# Shaping a nanobody against an Opalozoa ribosomal protein

The target is a ribosomal protein from Opalozoa, or possibly one domain of it: MSVKVNSETLSKALDNILDYSAGKEIEMDGETLKGKKRGFVETVELQVTLKQIDPAKDKRFAGSFQLPNPTRAKINVCVFVNDKHEQLCKKENIPCMNVDEITAINKNKKVIRKLCKKYDAFLASDTLIKKLPRLIGPGLNRAGKFPSVITNSEDPAEKVKGILHTVKFQMKKVLCLSVPVGHVELTKDQLKSNIVLSINFLVSLLKKKWQNIKVVYIKSTMGPVQQIYF

The starting nanobody is: QVQLVESGGGVVQAGGSLRLSCAASGSDFSSAIFAWYRQAPGNVRRLVAAIVGSTGYRNYEDSVRGRFTISRDNAENTVSLQMNSLKPEDTAIYYCNVLVVNPRTKYYESSWGQGTQVTVSS

Backbone model:
Amino acid sequence: MSVKVNSETLSKALDNILDYSAGKEIEMDGETLKGKKRGFVETVELQVTLKQIDPAKDKRFAGSFQLPNPTRAKINVCVFVNDKHEQLCKKENIPCMNVDEITAINKNKKVIRKLCKKYDAFLASDTLIKKLPRLIGPGLNRAGKFPSVITNSEDPAEKVKGILHTVKFQMKKVLCLSVPVGHVELTKDQLKSNIVLSINFLVSLLKKKWQNIKVVYIKSTMGPVQQIYF
Amino acid sequence: QVQLVESGGGVVQAGGSLRLSCAASGSDFSSAIFAWYRQAPGNVRRLVAAIVGSTGYRNYEDSVRGRFTISRDNAENTVSLQMNSLKPEDTAIYYCNVLVVNPRTKYYESSWGQGTQVTVSS
């Protein structure tokens, strides 16, 4: 069984992404494009279009896999903490909210929406997880951001690092998927490893494997798409 | 050209342990990605664990993290999967996989072992 990605095509795509993000000129389809260095560390995204799937009728897949390198430069995580985890989070400058702060929300939908906009993910101490539905209501769960648990023996900083390395695939009503798989400060080899593992993981979730893949692109946040599977 | 020879499958009671082994030959594996997949009856073959040859970095699907350990012996080109705290849900055919770049075609190519049955009884 052959993998459908050419290593030289991937290498060229990554050269273009990294050069464009660095402000260098790149050549695409006989045209020269002038890149632009940005004031932020751009994410590299993997975009996949699926085929031979009916999103209304077929079972939807979902899965998560931890990659060897970070999927983005920074992830904003807020931790709902007991006393122990609070001290650990403050030591590492990790955003956190204790029980008093959580209770003060009083299920206010406006406050919950602001939290969902400010933070990409949430964690919660195991001693608090049972109380959270009563304290904050359904808003985080409806946004797909219900907290993951930290046991009392686990370090919040290590848990945040694990989230930063995780790629998640979830099929929605649309057959186009876009997930972060790295950032422009990673080396080309680090990006290759993340991208190849992400594609292989996605294919492992699919019923028809590569027959379900129509096209694959990669791009930086502000850069042009680079096709790696035709 | 690439050959993978698997061993170590069997029947074990819940809570027990097994160690799967996979010997690879026929290519330069210095930058290869080795992986274990599993396929339960009626299900698709899913990626379980991977080890990146260039860095030794180990990656796991969430359901096996903390229980399974993938490791590689570079001198023998052998990849192992230590499976602890086994559950009936871990029952599957386990396949060794290696991903290398074919030096002539430049495509990433997967090679597969024959599979080894792991059965966890309660």

The site spans the target's N-terminal segment (Met1 to Leu10), a strand and loop (Ala62 to Asn69), and a helix face (Gln190 to Leu205). At the start, the nanobody's CDR3 lies along the N-terminal segment, CDR2 meets the strand and loop, and CDR1, CDR3 and framework residues share the helix. Numbering is sequential along each chain and follows no antibody scheme.

All structures and outcomes here are computed by a predictive model, not measured. Each design modifies the incumbent, the best sequence so far, and is compared with it.

## CDR3 and the N-terminal segment

With p.Lys106Pro/p.Tyr107Phe/p.Tyr108Val, predicted affinity falls sharply. In the incumbent, Lys106 and Tyr108 form backbone hydrogen bonds with target Ser7 and Val5, respectively. Binder Tyr107 lies against target Lys4 through Asn6, while the Tyr108 side chain reaches target Val3, Leu10 and Val196. The variant cannot be placed reliably. Proline lacks a backbone NH and valine fills far less space than tyrosine, so either could hurt, but their effects are not separated.

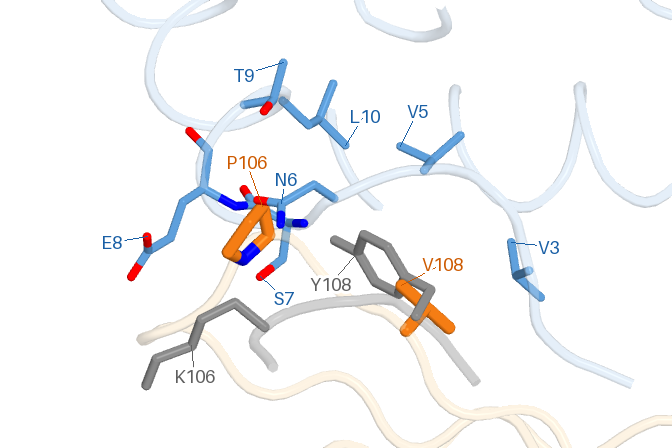
Substitutions p.Tyr108Val and p.Lys106Pro are laid onto the earlier pose, with old side chains gray, new ones orange, and target residues including Val5, Ser7 and Leu10 blue. Here and below, any dashes link polar atoms that lie close in one sampled model; the discussion ignores those that don't recur across predictions.

On its own, p.Thr105Val scores below the incumbent. Binder Thr105 only grazes target Asn6, and the variant's pose is uncertain, so contacts do not explain the cost of exchanging a hydroxyl for a methyl.

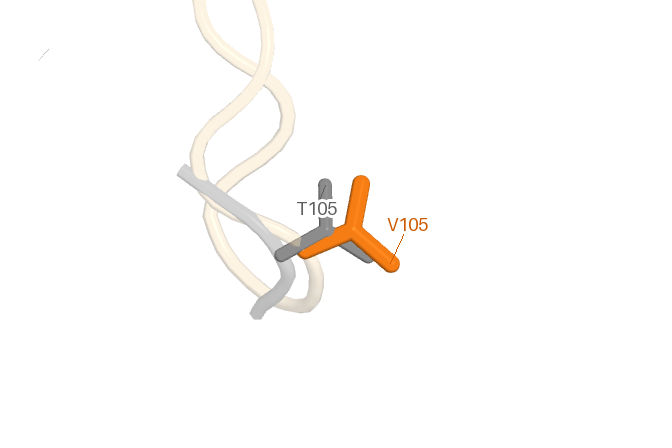
Substitution p.Thr105Val has no target residue near enough to draw.

The combination p.Asn59Val/p.Leu99Tyr/p.Tyr108Trp is computed to be unfavorable. Binder Asn59 originally rests on target Phe65, while binder Leu99 and Tyr108 both touch target Val3 and Val196. Enlarging both may crowd that shared hydrophobic patch, although there is no dependable pose to confirm it.

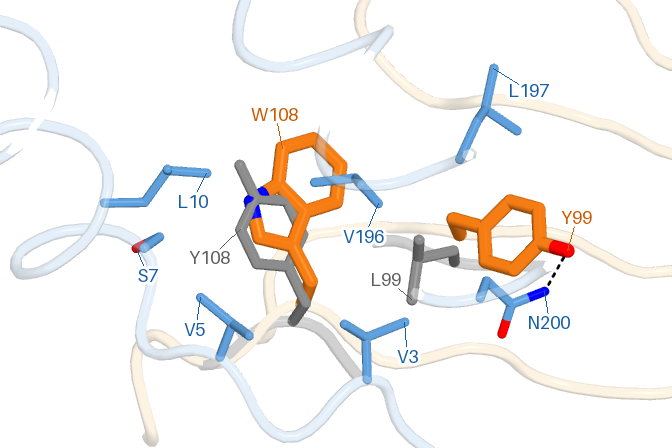
Substitutions p.Tyr108Trp and p.Leu99Tyr appear with target Val3, Leu10, Val196 and their neighbors.

## Around the rim

Predicted affinity rises with p.Phe29Leu/p.Arg58Thr/p.Asn102Asp, and this design becomes the incumbent. None of these positions, one in each CDR, holds a persistent target contact before or after. Loop shape or the more negative net charge might matter, but the contacts offer no explanation.

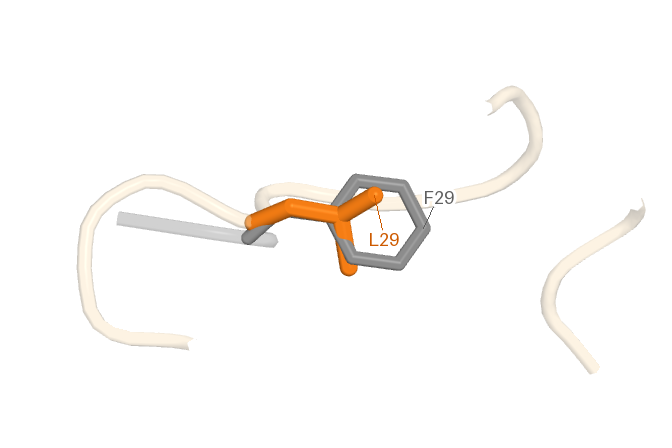
Substitution p.Phe29Leu is shown with no target residue in drawing range.

For p.Tyr57Lys/p.Val101Glu, predicted affinity is much higher, and both substitutions carry forward. Binder Lys57 keeps the tyrosine's packing against target Pro68 and adds a hydrogen bond to its backbone. Binder Glu101 likewise keeps the valine's contact with target Ser7 and adds a hydrogen bond. An amine suits a backbone carbonyl and a carboxylate suits a serine, so either pairing could contribute. Elsewhere, binder Ile33, Arg45 and Leu47 gain contacts on the target helix, while CDR3 gives up some packing on target Val3 and Val5.

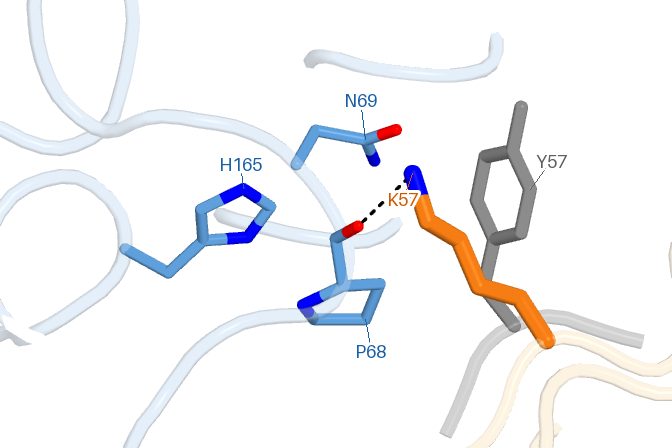
Substitution p.Tyr57Lys is drawn beside target Pro68, Asn69 and His165.

## Between the helix and the N-terminus

Predicted affinity is essentially unchanged by p.Leu99Gln, so leucine stays. Binder Leu99 sits against target Val196, Leu197 and Asn200. Glutamine loses the Leu197 contact but hydrogen-bonds to the Val196 backbone, apparently an even trade of packing for a polar bond.

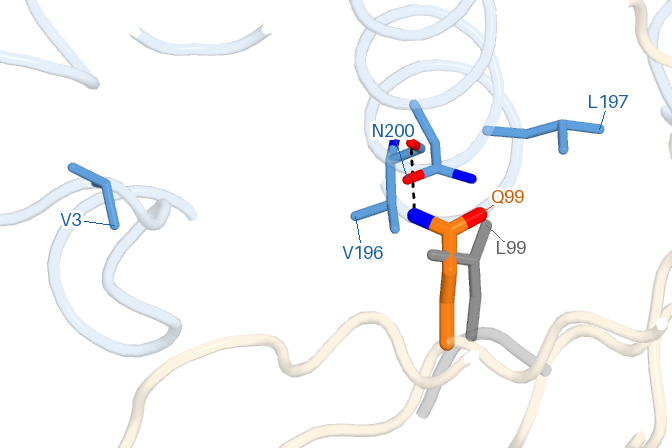
Substitution p.Leu99Gln sits among target Val3, Val196, Leu197 and Asn200.

The charge reversal p.Glu109Arg scores about level with the incumbent and is not kept. Glutamate rests against target Ser2, whereas arginine only brushes target Met1 through Val3. Charge at this position seems to matter little.

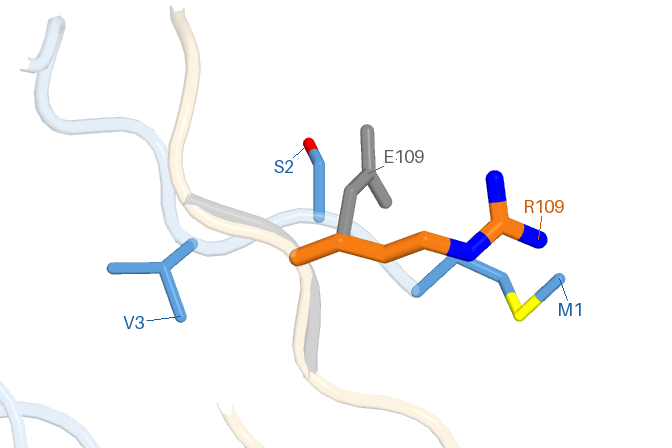
Substitution p.Glu109Arg is shown with target Met1, Ser2 and Val3.

The pair p.Tyr107Lys/p.Ser110Asn scores far below the incumbent. Binder Tyr107 covers target Lys4, Val5 and Asn6, while lysine merely skims Asn6 and Ser7, perhaps because a flexible chain cannot replace a flat ring. At binder position 110, asparagine retains the backbone bond with target Met1 but loses serine's hydrogen bond to target Asn200. Either loss could account for the drop.

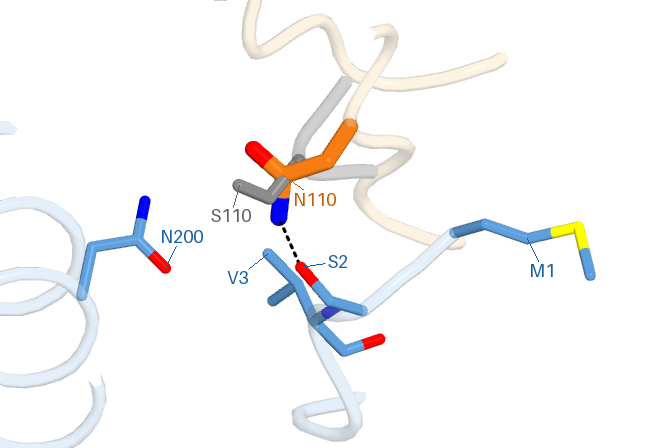
Substitution p.Ser110Asn appears with target Met1, Ser2, Val3 and Asn200.

## The helix face and its flanks

Predicted affinity falls steeply with p.Ile33Ala. In CDR1, isoleucine spans target Ser193 and Leu197, one helical turn apart, whereas alanine scarcely reaches Leu197. Binder framework residues Tyr37, Val44 and Arg45 also lose contacts farther along the helix. Since this substitution comes alone, it suggests that hydrophobic bulk here helps seat the whole face.

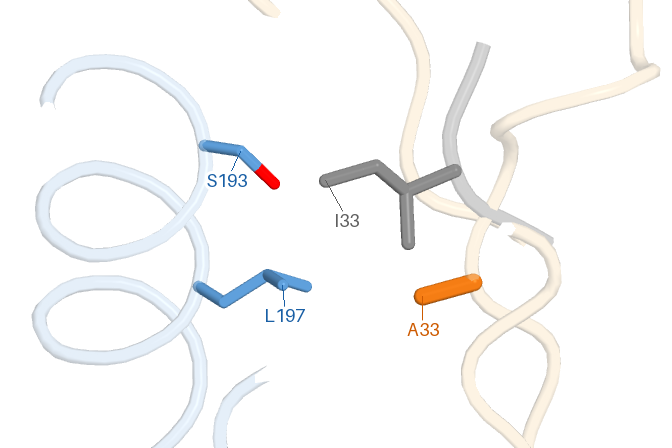
Substitution p.Ile33Ala faces target Ser193 and Leu197.

The design p.Asn59Tyr/p.Leu99Phe is computed to be strongly unfavorable. In the incumbent, Asn59 touches target Phe65 and Gln66 and hydrogen-bonds to the target Leu67 backbone, while binder Leu99 lies on the helix. The variant has no trustworthy pose. Aromatic rings may be too bulky at one or both positions.

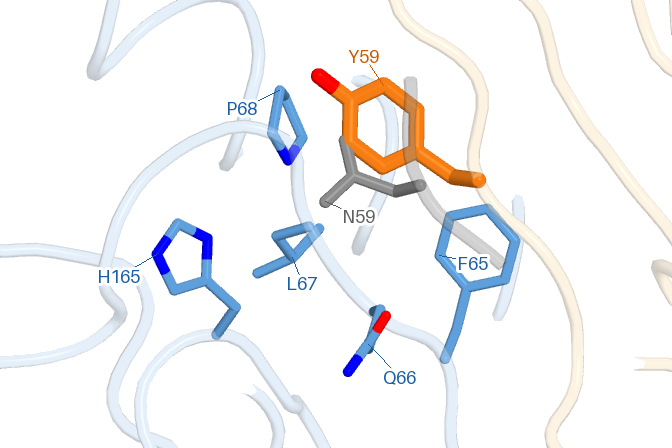
Substitution p.Asn59Tyr is drawn with target Phe65 through Pro68 and His165.

With p.Asn97Asp/p.Leu99Phe/p.Lys106Asp, predicted affinity is much lower. The nanobody shifts, and its Asp97 lacks asparagine's hydrogen bond to target Asn200. Of leucine's helix contacts, binder Phe99 keeps only Asn200. Binder Asp106 loses lysine's hold on target Asn6, Ser7 and Glu8. Repulsion from Glu8 is plausible, but cannot be disentangled from the other changes.

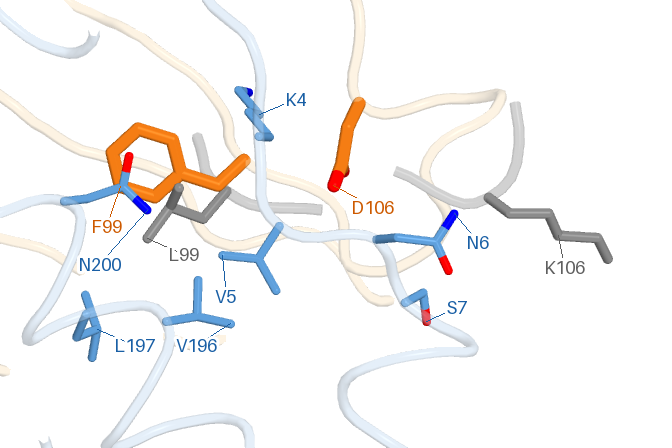
Substitutions p.Leu99Phe and p.Lys106Asp appear with target Lys4 through Ser7, Val196, Leu197 and Asn200.

Next, p.Ile33Val/p.Lys106Leu scores below the incumbent. Binder Leu106 preserves lysine's backbone bonds and its packing on target Glu8. Binder Val33 still touches target Leu197 but misses Ser193, and binder Lys57 lets go of target Pro68. Given the alanine result, shortening position 33 is the likelier cause, though this design does not isolate it.

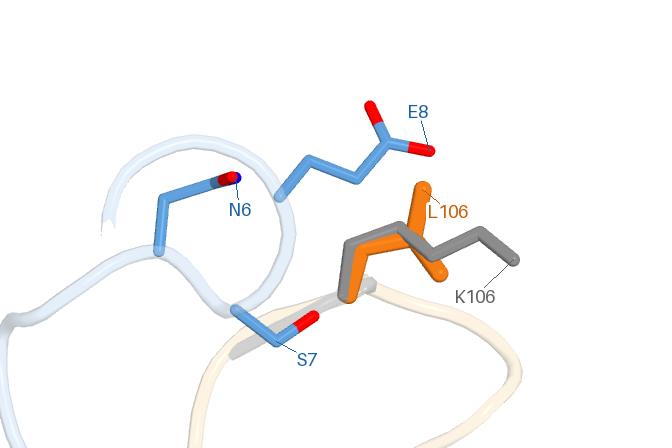
Substitution p.Lys106Leu lies beside target Asn6, Ser7 and Glu8.

## CDR2 and the base of CDR3

The single substitution p.Asn59Gly is computed to be favorable and joins the incumbent. Glycine gives up asparagine's hydrogen bond to target Leu67 and most of its packing, and binder Lys57 loses its contacts with target Pro68. In exchange, binder Tyr60 pairs backbone to backbone with target Gln66, and binder Ala50 meets target Leu197. Removing the side chain may let the two backbones approach more closely.

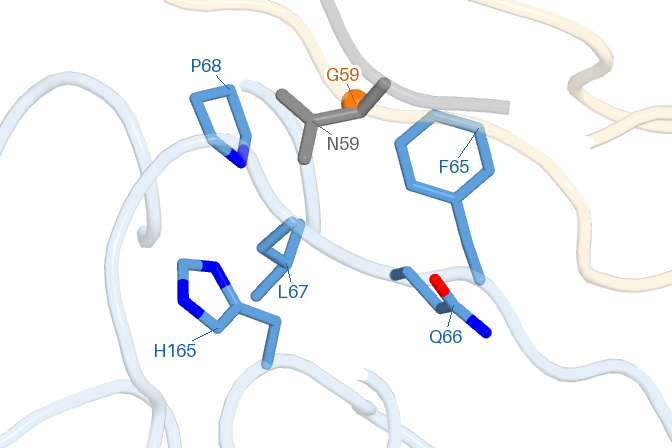
Substitution p.Asn59Gly is shown with target Phe65 through Pro68 and His165.

Under p.Val52Tyr/p.Leu99Phe/p.Ser110Gly, predicted affinity falls a long way. Binder position 52 trades target Pro68 for Ser193, position 99 trades target Leu197 for Val3, and position 110 loses its hydrogen bond to target Asn200. Binder Ile33 also comes off the helix, and binder Tyr37 loses its own bond to Asn200. The new rings may displace their neighbors, but the missing serine hydroxyl could matter too.

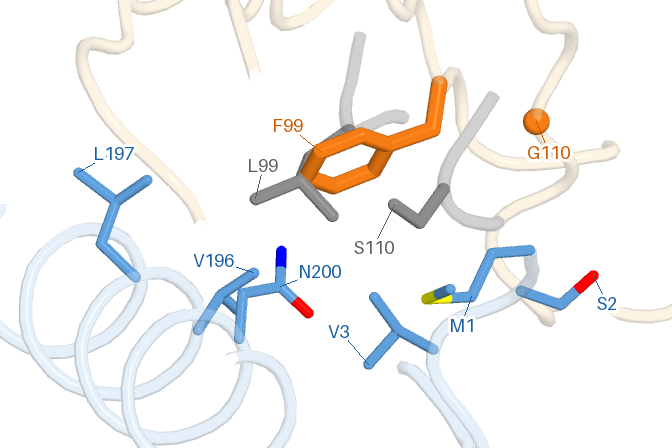
Substitutions p.Leu99Phe and p.Ser110Gly appear with target Met1 through Val3, Val196, Leu197 and Asn200.

## The whole interface

The best design carries p.Phe29Leu/p.Tyr57Lys/p.Arg58Thr/p.Asn59Gly/p.Val101Glu/p.Asn102Asp. Its predicted affinity is far higher than that of the starting nanobody, and its interface is modelled with confidence.

Its sequence is: QVQLVESGGGVVQAGGSLRLSCAASGSDLSSAIFAWYRQAPGNVRRLVAAIVGSTGKTGYEDSVRGRFTISRDNAENTVSLQMNSLKPEDTAIYYCNVLVEDPRTKYYESSWGQGTQVTVSS

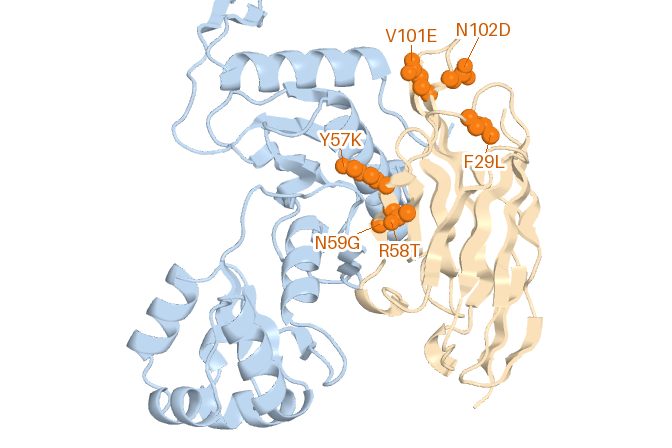
The final complex shows the target in pale blue and the binder in pale orange, with side chains that differ from the start as orange spheres.

On the target helix, the predictions favor hydrophobic packing bordered by hydrogen bonds. Binder Ile33 has the clearest support, and shares target Leu197 with binder Leu47, Ala50 and Leu99. Position 99 suits a medium-sized side chain, either leucine or glutamine. Binder Tyr37, Asn97 and Ser110 supply polar partners for target Asn200.

Along the target's N-terminal segment, the favored binder keeps tyrosines at 107 and 108, backbone bonds from 106 and 108, and glutamate at 101. Beside the target strand, the predictions prefer glycine at binder position 59, with binder Tyr60, Asp62 and Arg65 hydrogen-bonding to target Gln66.

The predictions argue against shrinking binder Ile33 or putting valine at 105. More tentatively, because these changes only come in combinations, they disfavor aromatic rings at 99, proline or aspartate at 106, and replacing Tyr107, Tyr108 or Ser110.